# Reshaping a minibinder against DNA polymerase III subunit chi

The surface this binder covers on DNA polymerase III subunit chi runs from a patch of tryptophan, phenylalanine and proline side chains, rimmed by charged residues, across a helix and onto neighboring strands. The binder has 82 residues and three helices.

Target sequence: MTAECQVDFYLLRNAALEVRQFACRLAAMAWERGHRVAMLVESEQAAEELDRLLWDFPPGRFIPHEAGPDGAAAPVWIASAASLKEGDVVINLSPQPVAEPSRFRRLLEIVPQVEAQRRASREKFRYYRDRGFRAEMHEISE

Starting binder: NELEEVTELFKMIWRMAVRFAKALKRELADPELDPARRALYERLAEGTAEFRASLAEAYGEFRRRHLGDDEDAELYELLRRL

Computed backbone of the complex, before any changes:
Amino acid sequence: MTAECQVDFYLLRNAALEVRQFACRLAAMAWERGHRVAMLVESEQAAEELDRLLWDFPPGRFIPHEAGPDGAAAPVWIASAASLKEGDVVINLSPQPVAEPSRFRRLLEIVPQVEAQRRASREKFRYYRDRGFRAEMHEISE
Amino acid sequence: NELEEVTELFKMIWRMAVRFAKALKRELADPELDPARRALYERLAEGTAEFRASLAEAYGEFRRRHLGDDEDAELYELLRRL
Repeated sequence: MTAECQVDFYLLRNAALEVRQFACRLAAMAWERGHRVAMLVESEQAAEELDRLLWDFPPGRFIPHEAGPDGAAAPVWIASAASLKEGDVVINLSPQPVAEPSRFRRLLEIVPQVEAQRRASREKFRYYRDRGFRAEMHEISE
Repeated sequence: NELEEVTELFKMIWRMAVRFAKALKRELADPELDPARRALYERLAEGTAEFRASLAEAYGEFRRRHLGDDEDAELYELLRRL
């Protein structure tokens, strides 16, 4: 039996919902329920920005996190594609699909209310489905 | 309140522990680092890694006991399917 990764796309219906803030909410909830979390980013600059955000967001929460190749042991790890390892949950904040999704139990994609990004996300959705992964769409209003 | 006070304490300790680990990594990157210091810093790096893991686990247990205000109940339901 091959391990299956559940892929979930969160479609943000409210223009006030910011992708990185929503990703931090997902990371907090997943970690609080006992899951190891990787947050995949595309660049060192993106990692630095997300690292700063996680110190104060979601408000009133503290999420133990580390960025960089040495951070894999942290409950929430800000990772690059080159350093990404297996785990429980991956939250994809990069423009590319996650390679080898079976390394994770859950793969979370976030789609803002921007048409170009919605089109790119449909390409990602097809990418995962073409490779046999179960992918679902969820609309988020709040 | 107790949740806020404990959370701020853990946040402070975590920030300091990460900064310390990063400082040790910078020192260990020096190929001319004195061998006695290298041995010490490697021990400290291992110790702080174990400490960070224990800290995260302890706060995680504390936080899970205080999951009462579900502002994101819809998202919790979606994540429950793990």

All structures and binding outcomes here are computed, and none is measured. Each variant is built on the incumbent, the best design so far, and compared with it.

## Glu74→Gln

What happens when Glu74→Gln removes a charge from the binder's third helix?

The swap is predicted to be neutral, so the starting design stays. The glutamate has no steady partner, and glutamine only grazes target Glu139.

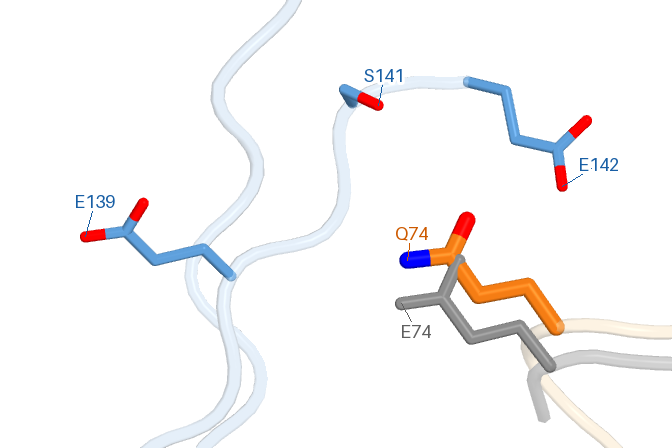
Glu74→Gln, with the old side chain gray, the new one orange, and target Glu139, Ser141 and Glu142 blue. In every panel, a dashed line is a polar contact in that particular model; the text follows the consensus of the predictions, so the two can differ.

## Tyr59→Leu

How does Tyr59→Leu fare in the second helix?

Predicted affinity holds level, and the swap is dropped. Tyrosine rests against target Trp31 and Phe62, whereas leucine meets Trp31 and Pro64, apparently an even trade of hydrophobic contacts.

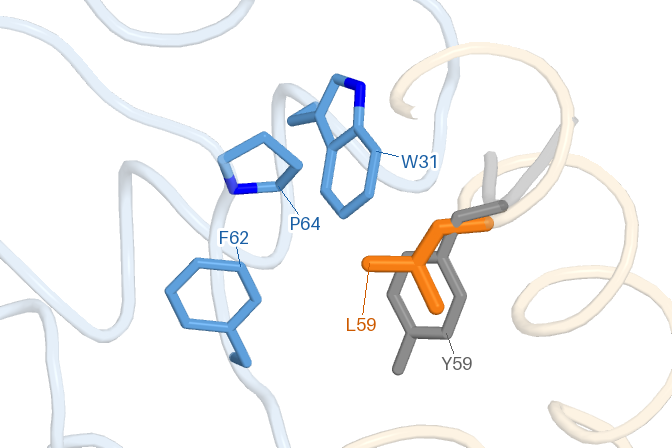
Tyr59→Leu beside target Trp31, Phe62 and Pro64.

## Leu75→Phe, Leu78→Ala and Leu79→Gly

What do Leu75→Phe, Leu78→Ala and Leu79→Gly do together in the third helix?

They tie with the incumbent in the prediction and are set aside. The leucines cover target Phe22, Leu26, Met29, Tyr10 and His138. Alanine and glycine keep only glancing contacts, while phenylalanine touches target Phe22 and Ile140 and makes a backbone hydrogen bond with Tyr10. Gains may offset losses.

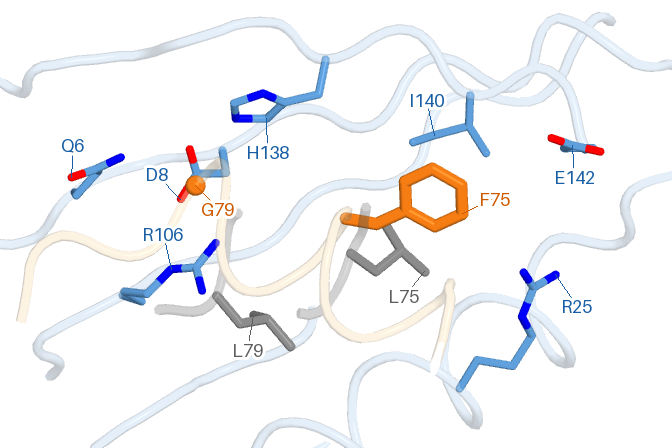
Leu75→Phe and Leu79→Gly with target residues including Arg106, His138 and Ile140.

## Lys11→Leu, Arg52→Ala and Glu74→Lys

What follows from Lys11→Leu, Arg52→Ala and Glu74→Lys, one swap in each helix?

Predicted affinity falls sharply, and the incumbent stays. Beforehand, binder Lys11 lies against target Trp55 and Phe62, hydrogen-bonds to the Trp55 backbone and forms a salt bridge with Asp56, while binder Arg52 pairs with target Glu66. The variant cannot be placed reliably on the target. Losing both salt bridges is a plausible cause, but no single swap can be blamed.

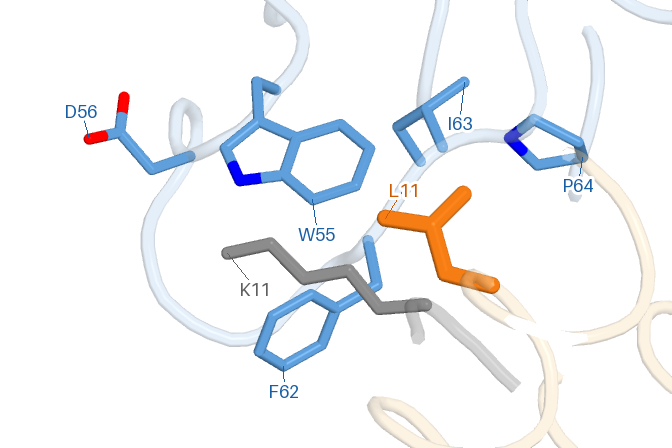
Lys11→Leu with target residues including Trp55, Asp56 and Phe62.

## Lys11→Arg

Does Lys11→Arg, which preserves the positive charge, make a difference?

It is computed to make little, so lysine remains. Arginine keeps the contacts with target Trp55 and Phe62, and exchanges the Asp56 salt bridge for a hydrogen bond to the Arg61 backbone. That bridge seems replaceable.

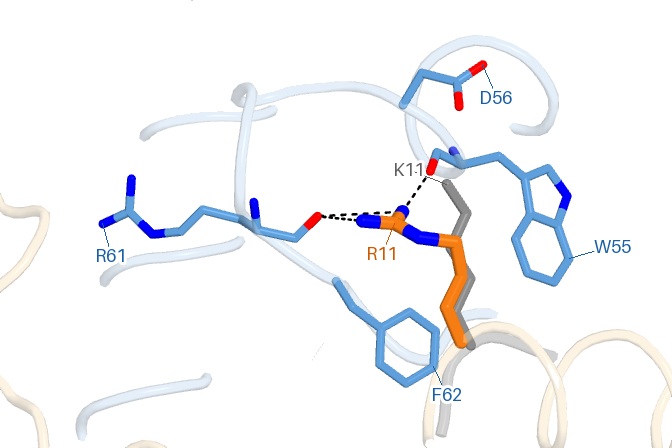
Lys11→Arg near target Trp55, Asp56, Arg61 and Phe62.

## Leu78→Pro

How does the third helix take Leu78→Pro?

The prediction is essentially unchanged, and leucine stays. Proline gives up target Tyr10 but retains His138 and the backbone hydrogen bond with Arg106. Proline usually disrupts helices, but may cost little so near the end of one.

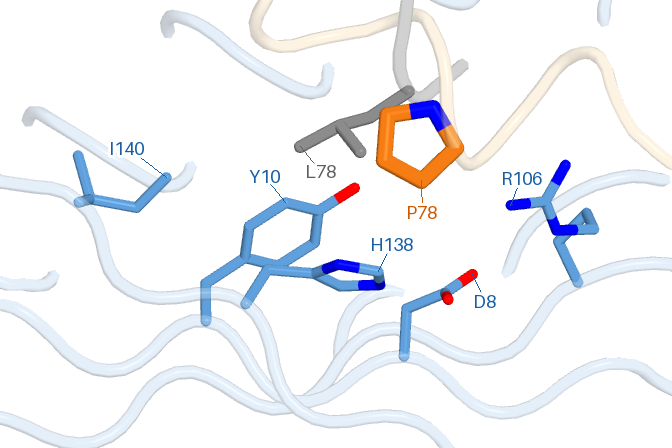
Leu78→Pro with target residues including Tyr10, Arg106 and His138.

## Trp14→Val

What does Trp14→Val do in the first helix?

This variant is predicted to bind more weakly and is discarded. Tryptophan spans target Trp55, Phe62, Pro64, His65 and Pro75, and hydrogen-bonds to the His65 backbone. Valine reaches only Trp55 and Phe62. It is probably too small for this broad patch, and new contacts elsewhere, including a salt bridge from binder Arg15 to target Asp56, do not compensate.

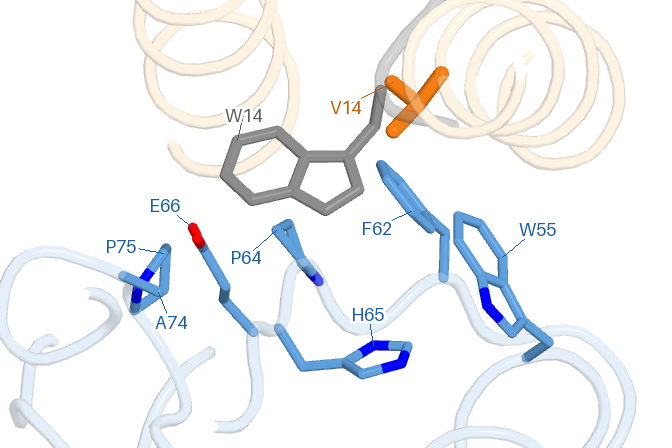
Trp14→Val with target residues including Trp55, Phe62, Pro64 and His65.

## Leu78→Ile, Leu79→Ile and Leu82→Gln

Where do Leu78→Ile, Leu79→Ile and Leu82→Gln, near the C-terminus, leave the design?

It comes out level in the prediction, and none is kept. The isoleucines still contact target Tyr10 and Met29, as the leucines do. At binder position 82, glutamine leaves target His35, Val89 and Arg106 for Glu136 and His138, suggesting an adaptable tail.

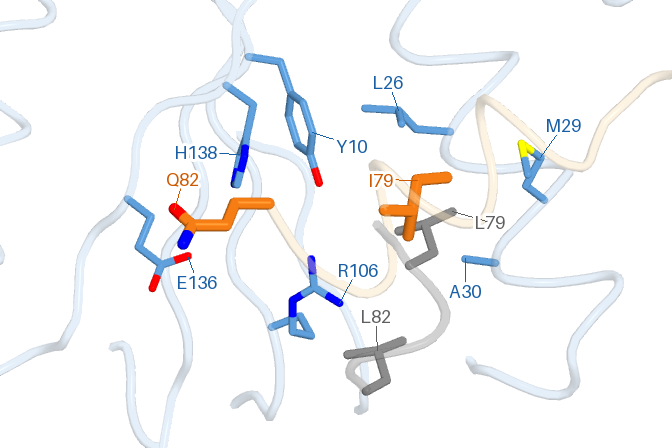
Leu79→Ile and Leu82→Gln with target residues including Met29, Glu136 and His138.

## Leu82→Thr

What about Leu82→Thr alone at the binder's tip?

Predicted affinity hardly moves, so the incumbent stands. Threonine loses leucine's contacts with target His35, Val89 and Arg106 and finds no lasting substitute, which implies that they contribute little.

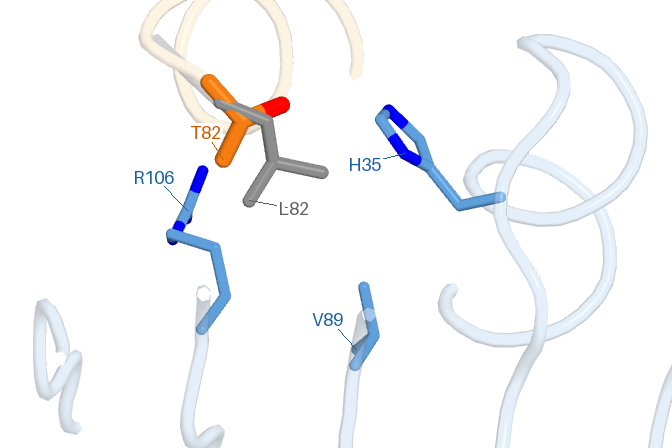
Leu82→Thr near target His35, Val89 and Arg106.

## Arg15→Leu

What is the effect of Arg15→Leu in the first helix?

The swap is predicted to be deleterious and is rejected. Both side chains lie against target Trp55, so the contacts do not explain the result. Arginine's charge might suit the aromatic ring or the neighboring target Asp56.

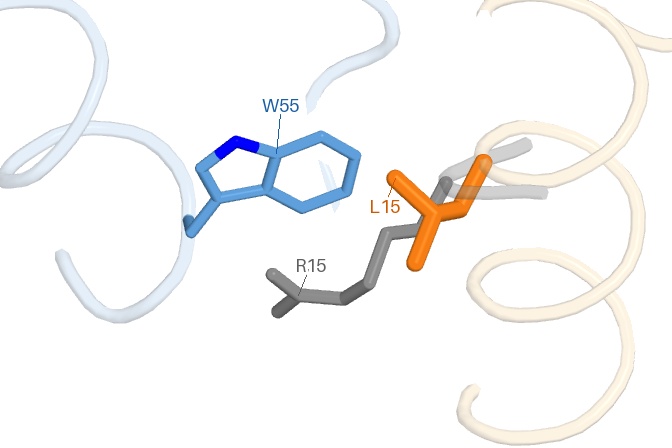
Arg15→Leu beside target Trp55.

## Tyr59→Ile

How does Tyr59→Ile compare with the incumbent?

Predicted affinity rises, and this variant becomes the incumbent. Isoleucine keeps tyrosine's contacts with target Trp31 and Phe62 and adds Pro64. Leucine misses Phe62, so side-chain shape may be the difference. Shifts elsewhere could also contribute: binder Lys22 now meets target Glu66 and hydrogen-bonds to the Ala67 backbone.

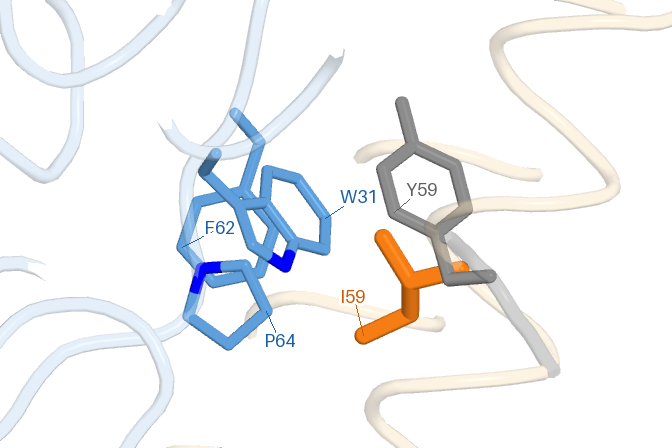
Tyr59→Ile with target Trp31, Phe62 and Pro64.

## Leu67→Glu

Does Leu67→Glu matter in the loop after the second helix?

It is computed to be neutral and is not adopted. In the incumbent, leucine only brushes target Glu32 and Gly60, and glutamate has no stable contact, so little seems at stake.

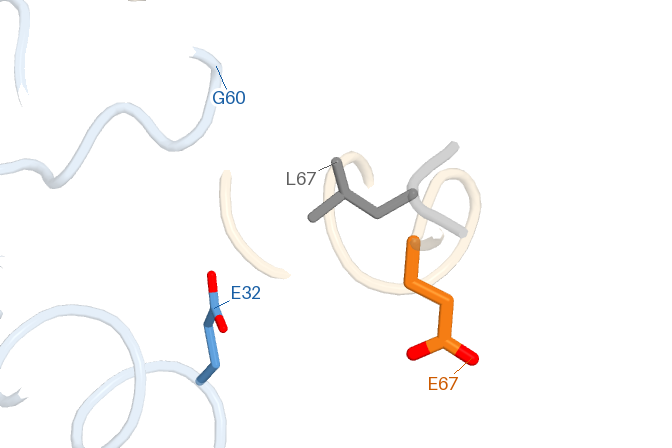
Leu67→Glu near target Glu32 and Gly60.

## Asp70→Thr

And Asp70→Thr, in the same binder loop?

This variant is predicted to bind about as tightly, so aspartate stays. The aspartate has no consistent partner, and threonine merely skims target Arg61.

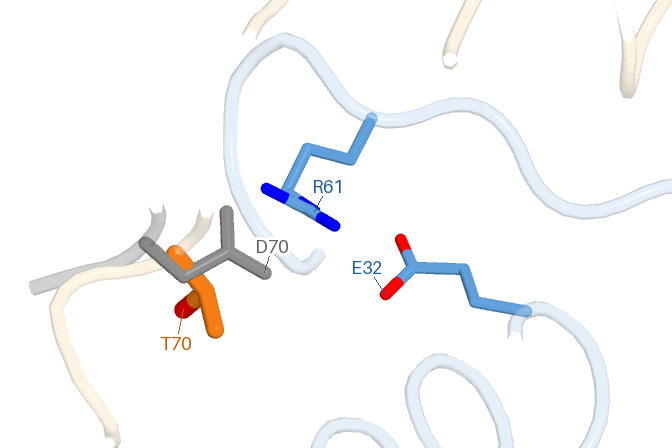
Binder Asp70→Thr near target Glu32 and Arg61.

## Tyr76→Phe

What happens when Tyr76→Phe removes a hydroxyl from the third helix?

Predicted affinity is steady, and the incumbent remains. Either ring sits against target Met29 and Arg33, so the hydroxyl appears dispensable.

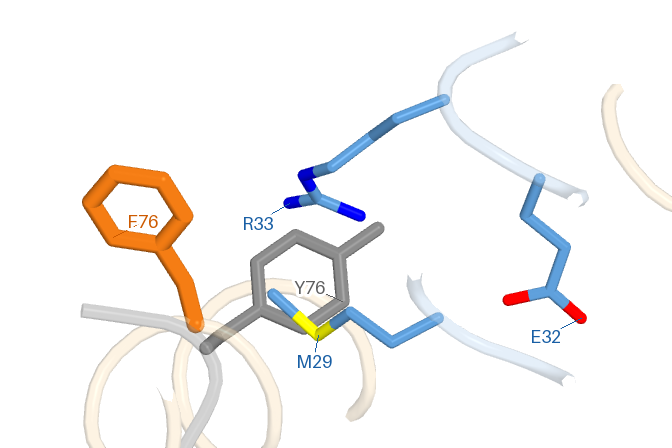
Tyr76→Phe with target Met29, Glu32 and Arg33.

## Lys25→Arg

How does Lys25→Arg fare in the first helix?

It is computed to be favorable and joins Ile59 in a new incumbent. Lysine forms a salt bridge with target Asp70. Arginine still touches that residue, now hydrogen-bonding to its backbone, and forms a salt bridge with target Glu66 instead. Its broad guanidinium group probably helps by engaging both at once.

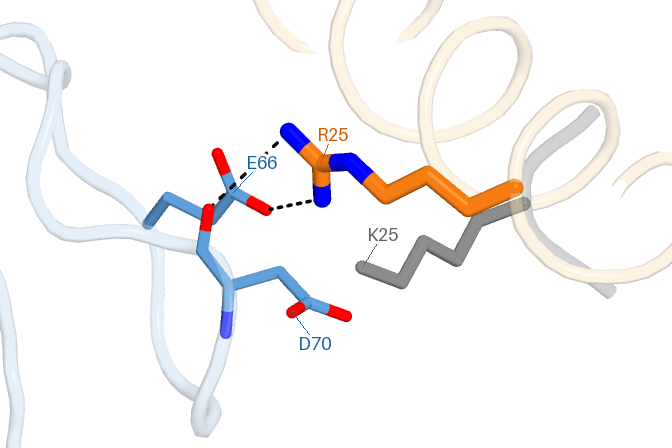
Lys25→Arg with target Glu66 and Asp70.

## Trp14→Tyr, Ile59→Tyr and Gly60→Ala

What comes of combining Trp14→Tyr, Ile59→Tyr and Gly60→Ala?

The variant comes out ahead in the prediction, and all three swaps carry forward, restoring the original Tyr59. Binder Tyr14 retains target Trp55, Phe62 and Pro64 but loses His65 and Pro75. Binder Tyr59 gives up target Pro64, and Ala60, like the glycine, scarcely reaches target Trp31. Elsewhere, binder Thr7 and Ala56 gain target Phe62 and Pro64 respectively, while binder Lys11 and Lys22 lose salt bridges.

These mixed changes offer no clear explanation. Alanine may stabilize the second helix better than glycine, but no variant isolates that swap.

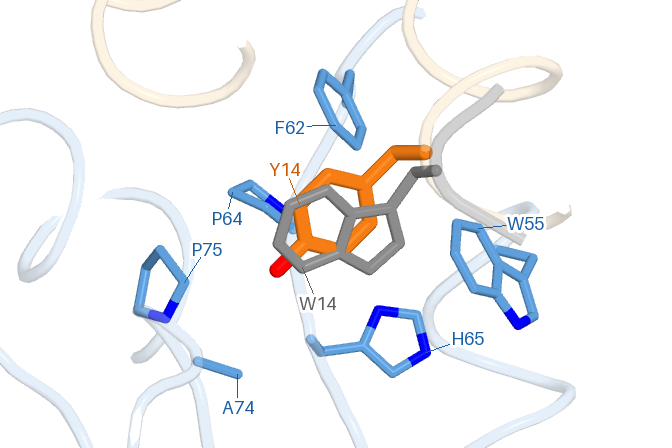
Trp14→Tyr with target residues including Trp55, Phe62, Pro64 and His65.

## Gly47→Glu, Leu79→Val and Arg81→Gly

What do Gly47→Glu, Leu79→Val and Arg81→Gly do together?

They are predicted to be neutral and are left out. Binder position 47 has no steady contact either way, and valine preserves leucine's contacts with target Leu26 and Met29. Replacing binder Arg81 removes a salt bridge with target Glu136 and a backbone hydrogen bond with Arg106, at no evident net cost.

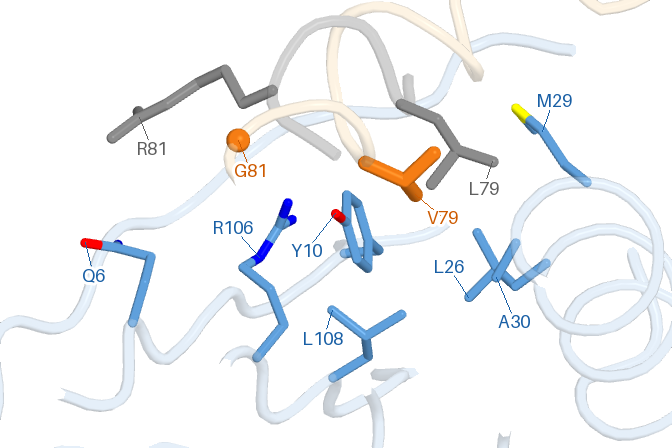
Leu79→Val and Arg81→Gly with target residues including Leu26, Met29 and Arg106.

## What the predictions favor

The best design comes from the Trp14→Tyr, Ile59→Tyr and Gly60→Ala variant. It differs from the start by Trp14→Tyr, Lys25→Arg and Gly60→Ala, and is predicted to bind far more tightly, with a confidently modelled interface.

Final binder: NELEEVTELFKMIYRMAVRFAKALRRELADPELDPARRALYERLAEGTAEFRASLAEAYAEFRRRHLGDDEDAELYELLRRL

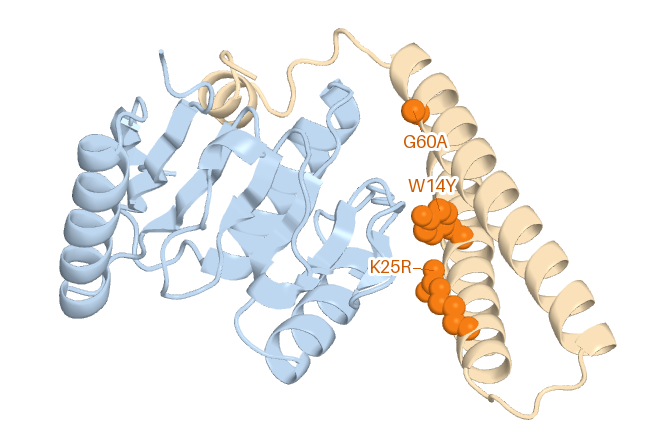
The final complex, with the target pale blue, the binder pale orange, and side chains that differ from the start as orange spheres.

The predictions favor a binder whose first two helices cover target Trp31, Trp55, Phe62 and Pro64. Binder position 14 suits a large aromatic, tryptophan or tyrosine. Position 59 suits a bulky hydrophobic side chain: isoleucine leads as a single swap, although the best combination has tyrosine, alongside Tyr14 and Ala60.

Around that patch, the predictions favor positive charge on the binder: arginine at 25 for target Glu66 and Asp70, and, beside target Trp55, arginine at 15 and lysine or arginine at 11. Binder Arg52 also pairs with target Glu66, though it is never tested alone. The binder's third helix and flanking loops tolerate varied swaps without predicted gain.

The changes to avoid, by these predictions, are shrinking binder position 14 to valine, putting leucine at 15, and combining the loss of Lys11 and Arg52 with a charge reversal at 74.